Target, a bacterial thioredoxin: MATIDVTDSTFEATVLKSDKPVLVDFWADWCGPCKQLSPVVEELSDKYEGQMVFAKIDTNANTATPMNYQVMALPTLLVFKDGQVVNQITGATTKAKLVQAIEGSL

Starting binder, a nanobody: QVQLVETGGGLVQAGGSLRLSCAASGRSISDYFIAWFRQAPGTEREFVALILSDGSTYYADSVKGRFVISRDNDKNMAYLQMNSLKSEDTAIYYCGAGEFDPERESYSLMPLAYWGQGTQVTVSS

Structure prediction before any mutation:
């Protein structure tokens, strides 16, 4: 399953009210490391299909959600479970570290 | 810490132009990216334009082709040239600064306390 684009207005329904854990990729088009991370997140969205929802939020167009969750740096990945943040990764990361964070949150 | 002050706002007719200035003090902006945001009453702050320390620029879709961001590191200034202004461009415009952390390979914005106080742009029909 590919990643889902979310906005400030769809965040609650897609992320907070999800029956599954949700990984949220906070990104912007000017952020080189964000663009490098994107294909890794897409790959993992297929691997963990049915176990976790993978979402992306464009921080240029959506400013409320980053502010509400104190996302002050890009890239940032937040993992939500039952509407609560259970894991966070800031900055460039590896597929191995990302898999580790995902599996720790399942 | 870098401190920023916006100037250049005012009242302008639709189709007109204004140039906003973002004056920095305390530190050189040469290591910072500079961003402009705007906020109209009853709305959330909206991204407008960003210029990285290497001069690369990025724009919101709503302003592409009409606004030009630039910087002059020698004068410790950044600028937003606003052309073909529309009534929906009416807002308070804020400049802010952020850093790249090479160890984390991450871009971080300064907290809102380090943003300027804003400059009002009003576009009349």
């Amino acid at each position: 399953m590919a990643t889902i684009d979310v906005t400030d207005s769809t965040f609650e329904a897609t992320v907070l009210k999800s029956d599954k854990p949700v990984l949220v990729d906070f990104w912007a088009d000017w952020c080189g490391p964000c663009k490098q991370l994107s294909p890794v997140v897409e790959e993992l969205s297929d691997k963990y299909e049915g176990q976790m929802v993978f979402a992306k939020i464009d921080t240029n167009a959506n400013t409320a959600t980053p502010m509400n969750y104190q996302v002050m740096a890009l890239p940032t990945l937040l993992v939500f479970k039952d509407g609560q943040v259970v894991n966070q990764i800031t900055g460039a990361t590896t597929k191995a570290k990302l898999v580790q964070a995902i599996e720790g949150s399942l | 810490q870098v401190q920023l002050v916006e100037t250049g706002g005012g009242l302008v007719q639709a189709g007109g132009s204004l140039r906003l200035s973002c004056a920095a003090s305390g530190r050189s902006i040469s290591d910072y990216f500079i961003a402009w945001f705007r906020q109209a009453p009853g709305t959330e702050r909206e991204f407008v334009a960003l210029i990285l320390s290497d001069g690369s620029t990025y724009y919101a879709d709503s302003v592409k082709g009409r606004f030009v961001i630039s910087r002059d590191n020698d004068k410790n200034m950044a600028y937003l040239q606003m052309n073909s202004l529309k009534s929906e461009d009416t807002a308070i415009y804020y400049c802010g600064a952020g850093e790249f952390d090479p160890e984390r390979e991450s871009y971080s914005l300064m907290p809102l306390a380090y943003w300027g106080q804003g400059t009002q742009v009003t576009v009349s029909s």

The site spans the target loop carrying Trp30 and Cys31, the adjoining helix at Pro33, the stretch from Thr59 to Met67, the loop from Val71 to Pro75, and Thr90 to Ala92. The nanobody's CDR2 rests Leu50 and Tyr58 against target Trp30. In CDR3, Arg104, Tyr107 and Leu109 form main-chain hydrogen bonds with target Ala92, Leu74 and Met72, respectively. Numbering is sequential along each chain and follows no antibody scheme. All structures and binding outcomes here are computed predictions, with no measurements behind them.

Each candidate is made from and compared with the best design so far, called the reference.

## Candidate 1

For Leu50Trp, Phe100Met and Tyr107Ile together, the prediction is greatly reduced binding. In the reference, binder Leu50 lies against target Trp30, Phe100 grazes target Pro33, and Tyr107 covers target Trp30, Cys31 and Pro33. The candidate cannot be placed reliably on the target. Crowding at position 50 and loss of the ring at 107 are both plausible causes, but cannot be separated.

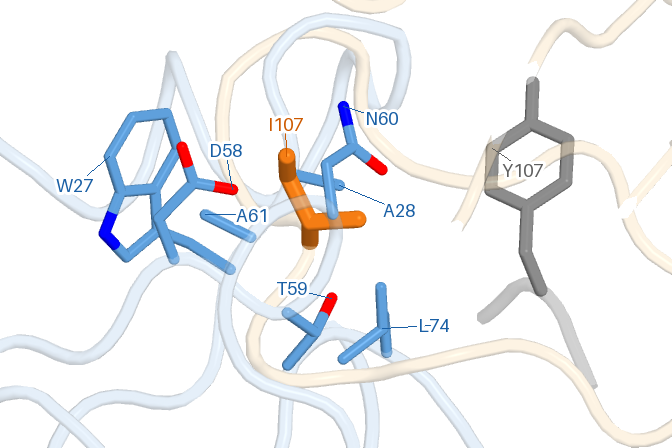
Tyr107Ile is laid onto the reference pose, with the old side chain gray, the new one orange, and target residues including Thr59, Asn60 and Leu74 blue. The close-ups each come from a single predicted structure, whose polar contacts are dashed; some don't hold up in repeat predictions, and the text doesn't count them.

## Candidate 2

The Phe33Asn variant's predicted grip is looser than before. Binder Phe33, in CDR1, makes only glancing contact with target Trp30, yet with asparagine there is no dependable model of the complex. A small polar amide may be a poor substitute for a ring beside the target's indole. The starting design remains the reference.

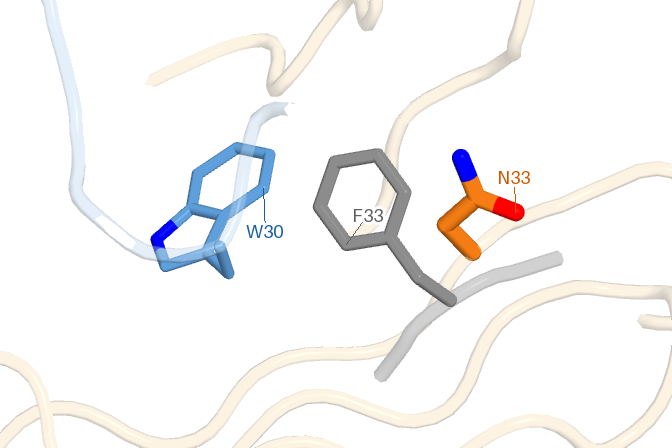
Phe33Asn is shown beside target Trp30.

## Candidate 3

The computed effect of Phe33Tyr, Ser106Thr and Ser108Lys on binding is an improvement. Binder Tyr33 settles against target Trp30, which phenylalanine only brushes. In CDR3, Thr106 turns serine's marginal contacts into packing with target Ala73, Leu74 and Thr90, plausibly through its extra methyl group. Lys108, like the serine before it, just reaches target Met72 and Ala73. No single replacement can take the credit, and all three pass into the new reference.

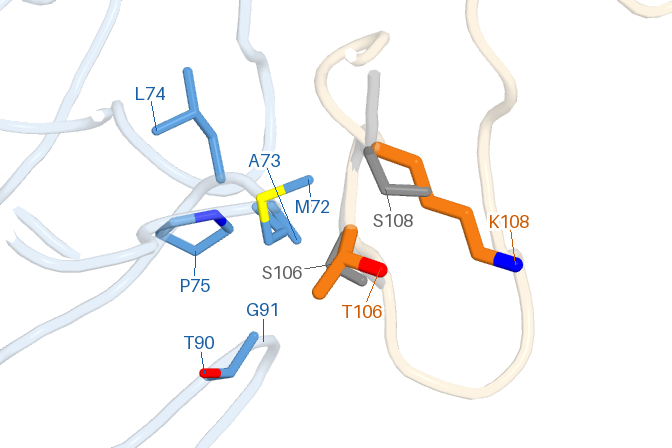
Ser106Thr and Ser108Lys are shown with target Met72 to Pro75, Thr90 and Gly91.

## Candidate 4

The variant with Tyr33Lys, Tyr107Lys and Pro111Phe is predicted to be strongly affinity-lowering. Both binder tyrosines normally lean on target Trp30, while Pro111 skims target Met72. No trustworthy complex emerges. Flexible, charged lysines probably suit this nonpolar patch poorly, although the added bulk at 111 may contribute. The replacements are discarded.

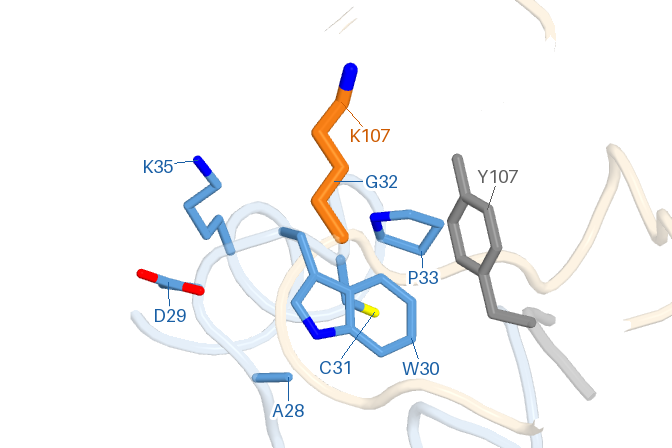
Tyr107Lys is laid onto the reference pose near target Trp30, Cys31 and Pro33.

## Candidate 5

The computed reading of Ser28Thr is probably no real difference in affinity. Neither side chain at this CDR1 position keeps contact with the target, so the added methyl group apparently has nothing to engage. The reference retains serine.

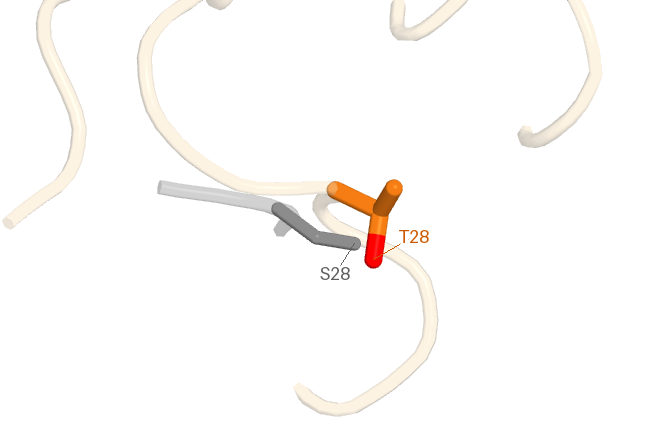
Ser28Thr is shown with no target residue close enough to draw.

## Candidate 6

For Ser56Asp, the prediction is reduced binding. This CDR2 position makes no lasting target contact before or after, but nearby binder Tyr58 loses its packing against target Asp29. The new carboxylate may be unfavorable near that acidic residue, or may shift its own loop. Ser56 stays.

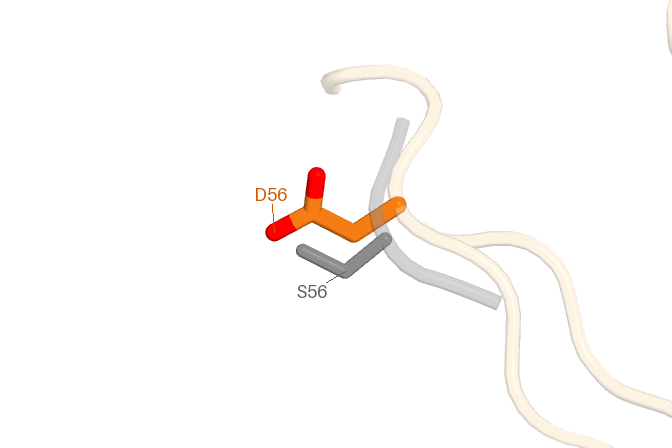
Ser56Asp is shown with no target residue within drawing range.

## Candidate 7

With Tyr33Met and Glu105Lys, the modelled grip is far looser than before. In the reference, binder Tyr33 meets target Trp30 and binder Glu105 meets target Ala92; the candidate's placement is too uncertain to assign contacts. Loss of the ring, reversal of the charge, or both could be responsible. Neither replacement is kept.

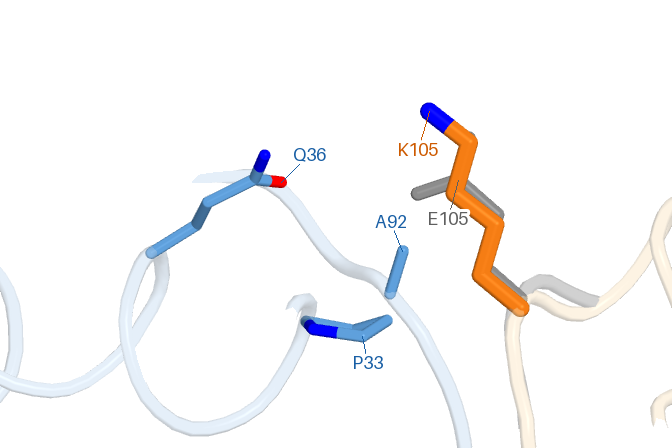
Glu105Lys is shown with target Pro33, Gln36 and Ala92.

## Candidate 8

Judged against the reference, the predicted effect of Glu105Phe and Pro111Met is neutral. Binder Phe105 keeps glutamate's contact with target Ala92 and adds Pro33. Met111 lies against target Thr63 and Met67, whereas proline only grazes Met72. Binder Leu109, Met110 and Leu112 also gain packing on target Thr59, Trp30 and Met72, respectively. The contacts do not explain why this broader interface brings no advantage, and the reference is unchanged.

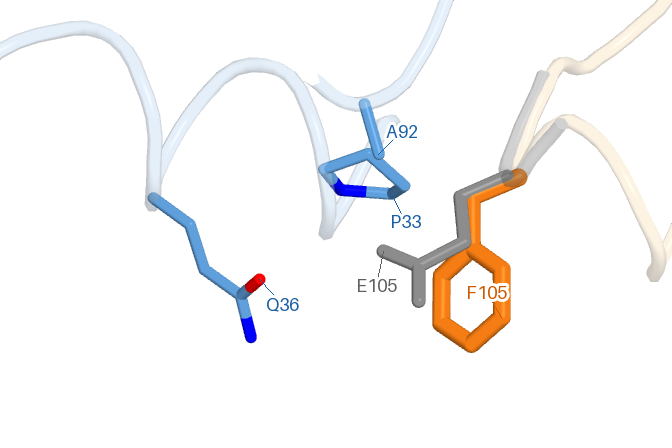
Glu105Phe is shown with target Pro33, Gln36 and Ala92.

## Candidate 9

Leu50Phe is classed by prediction as strongly affinity-lowering. Binder Leu50 fits against target Trp30, and phenylalanine leaves the nanobody without a reliable binding position. Both side chains are hydrophobic, so shape is the likelier problem: the space may admit a branched aliphatic group but not a larger, rigid ring. That would also fit candidate 1, which has tryptophan here. Leucine is retained.

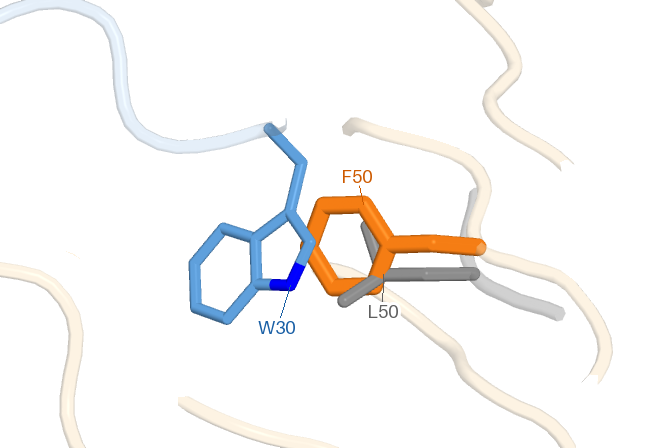
Leu50Phe is shown beside target Trp30.

## Candidate 10

For Arg104Pro, Glu105Leu and Leu109Val, the prediction is much weaker binding. Binder Arg104 hydrogen-bonds to the backbone of target Thr90 and Ala92, Glu105 rests on target Ala92, and Leu109 lies along target Val71 to Leu74. The candidate yields no convincing complex. Proline lacks a backbone amide hydrogen and valine has less reach than leucine, so either could loosen CDR3, though no replacement is tested alone. All are dropped.

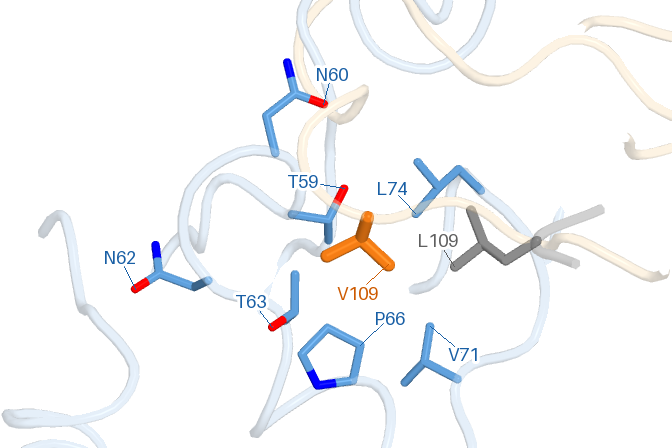
Leu109Val is laid onto the reference pose near target Thr59, Pro66, Val71 and Leu74.

## Candidate 11

The Leu109Trp variant's predicted grip is about as tight as before. Binder Trp109 preserves the main-chain bond to target Met72 and the packing with Met72 and Leu74. It gives up target Val71 and Ala73 for Thr59, Thr63, Pro66 and Met67, and hydrogen-bonds to Thr59. Binder Leu112 also gains contact with target Met72. Gains and losses may cancel in this setting, and the reference keeps leucine.

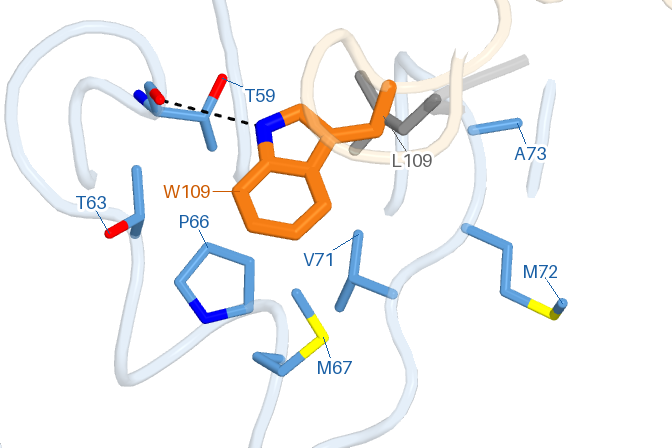
Leu109Trp is shown among target residues including Thr59, Thr63, Pro66, Met67 and Met72.

## Candidate 12

The computed effect of Phe100Tyr and Ala113Phe on binding is an improvement. Direct contacts at these CDR3 positions do not explain it: either ring at 100 only brushes target Pro33, and neither residue at 113 holds a target contact. However, binder Pro111 and Leu112 now both press against target Met72, which suggests an indirect effect on the loop's shape. The pair enters the reference, with the contribution of each unresolved.

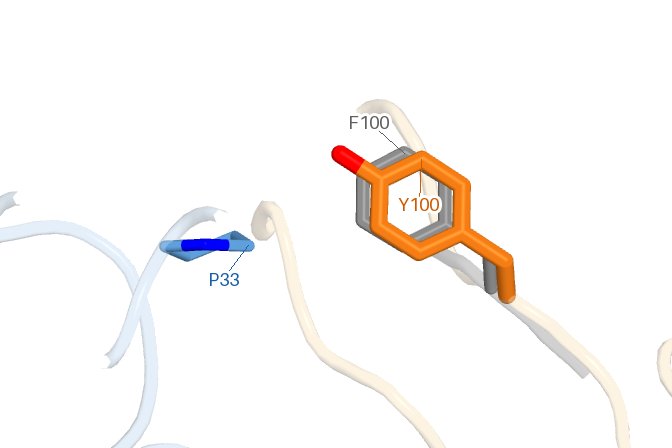
Phe100Tyr is shown beside target Pro33.

## Candidate 13

The variant with Tyr58Arg, Thr106Gln and Tyr107Trp is predicted to lower affinity sharply. Binder Tyr58 normally covers target Asp29 and Trp30, Thr106 sits against target Ala73, Leu74 and Thr90, and Tyr107 meets target Trp30, Cys31 and Pro33. The candidate has no well-defined bound arrangement. Longer or bulkier side chains may disrupt these close fits, but the loss cannot be traced to any one of them. The reference stands.

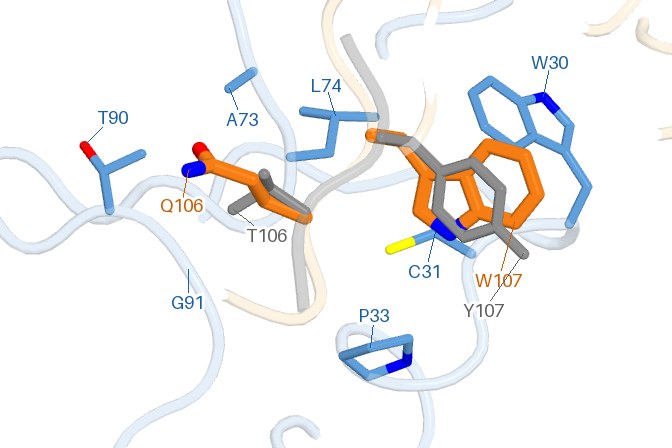
Tyr107Trp and Thr106Gln are shown with target residues including Trp30, Pro33, Leu74 and Thr90.

## Candidate 14

The computed reading of Tyr33Ser is probably a large loss in affinity. Unlike tyrosine, binder Ser33 fails to hold target Trp30, and binder Pro111 also loses its packing with target Met72. Together with the poor results for candidates bearing asparagine, lysine or methionine here, this isolated replacement suggests that position 33 needs an aromatic ring. Tyrosine stays.

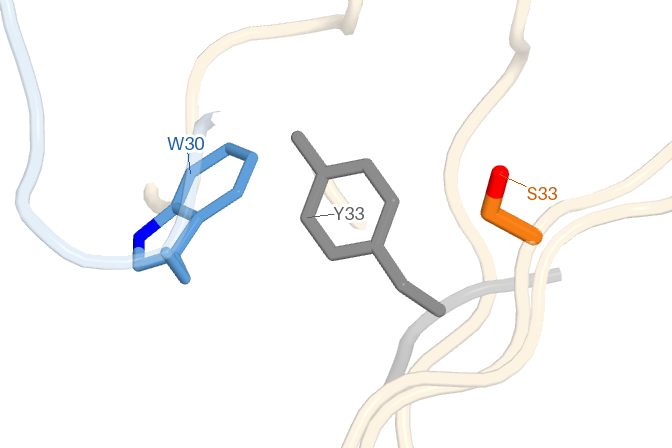
Tyr33Ser is shown beside target Trp30.

## Candidate 15

For Leu109Phe, the prediction is enhanced binding. Binder Phe109 retains packing with target Met72, Ala73 and Leu74 and the main-chain bond to Met72, while exchanging target Trp30 and Val71 for Thr59 and Pro66. Glu44 of the binder framework also comes to rest on target Ala64. The ring plausibly bridges neighboring target segments better than leucine does. This candidate becomes the reference.

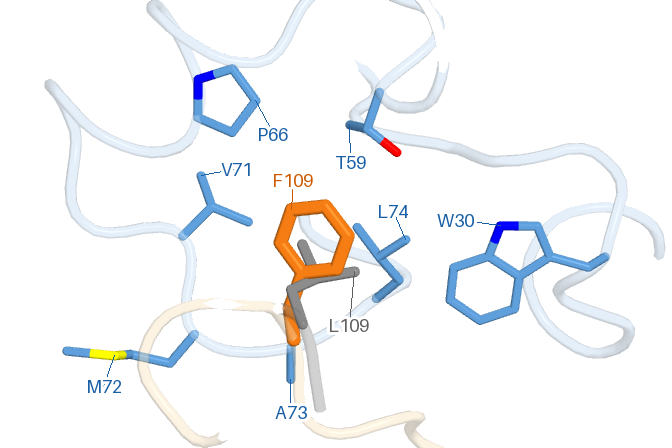
Leu109Phe is shown with target Trp30, Thr59, Pro66 and Val71 to Leu74.

## Candidate 16

The Phe109Trp variant's modelled grip is tighter than before. Binder Trp109 keeps phenylalanine's contacts and extends to target Thr63 and Met67, as suits the broader indole, and it is carried forward. Tryptophan brings no predicted gain in candidate 11, where it lacks the contact with target Ala73. The two candidates differ only by binder Tyr100 and Phe113, so these may position the loop to make use of the larger ring.

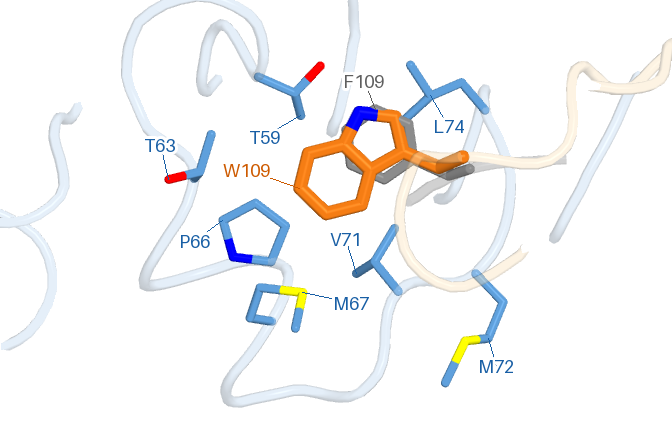
Phe109Trp is shown among target residues including Thr59, Thr63, Pro66, Met67 and Leu74.

## The resulting design

Candidate 16 is the best overall and is predicted to bind far better than the start. It carries Phe33Tyr, Phe100Tyr, Ser106Thr, Ser108Lys, Leu109Trp and Ala113Phe, and its interface is modelled with confidence.

Final sequence: QVQLVETGGGLVQAGGSLRLSCAASGRSISDYYIAWFRQAPGTEREFVALILSDGSTYYADSVKGRFVISRDNDKNMAYLQMNSLKSEDTAIYYCGAGEYDPERETYKWMPLFYWGQGTQVTVSS

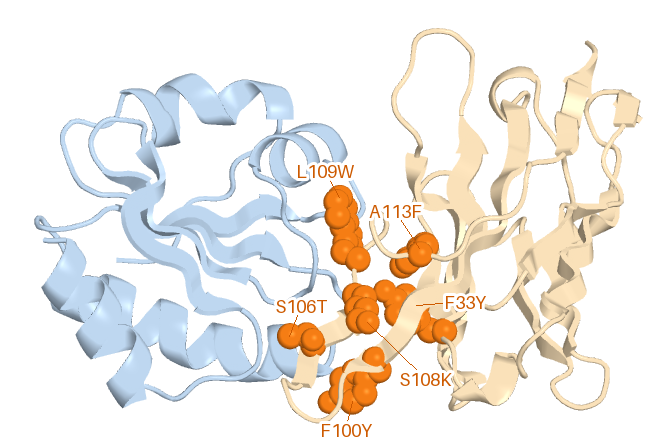
The final complex is shown with the target pale blue, the binder pale orange, and side chains that differ from the start as orange spheres.

The predictions favor a binder that surrounds target Trp30 with closely fitted side chains: an aromatic ring at binder position 33, leucine at 50, and tyrosines at 58 and 107, although these last two are only ever replaced alongside other residues. They also favor a CDR3 whose main chain, at 104, 107 and 109, pairs with target Ala92, Leu74 and Met72. On that support, binder Thr106 fits against target Ala73, Leu74 and Thr90, while Pro111 and Leu112 cover target Met72. A large aromatic at 109, preferably tryptophan, reaches the target helix around Pro66, with a benefit seen only alongside binder Tyr100 and Phe113.

The predictions argue against a nonaromatic residue at binder position 33, a bulky ring at 50 and aspartate at 56, and more tentatively against proline at 104 or any departure from Tyr107. Extra contacts alone do not ensure a predicted gain, and a replacement that is neutral in one setting can deserve another test once its loop has changed.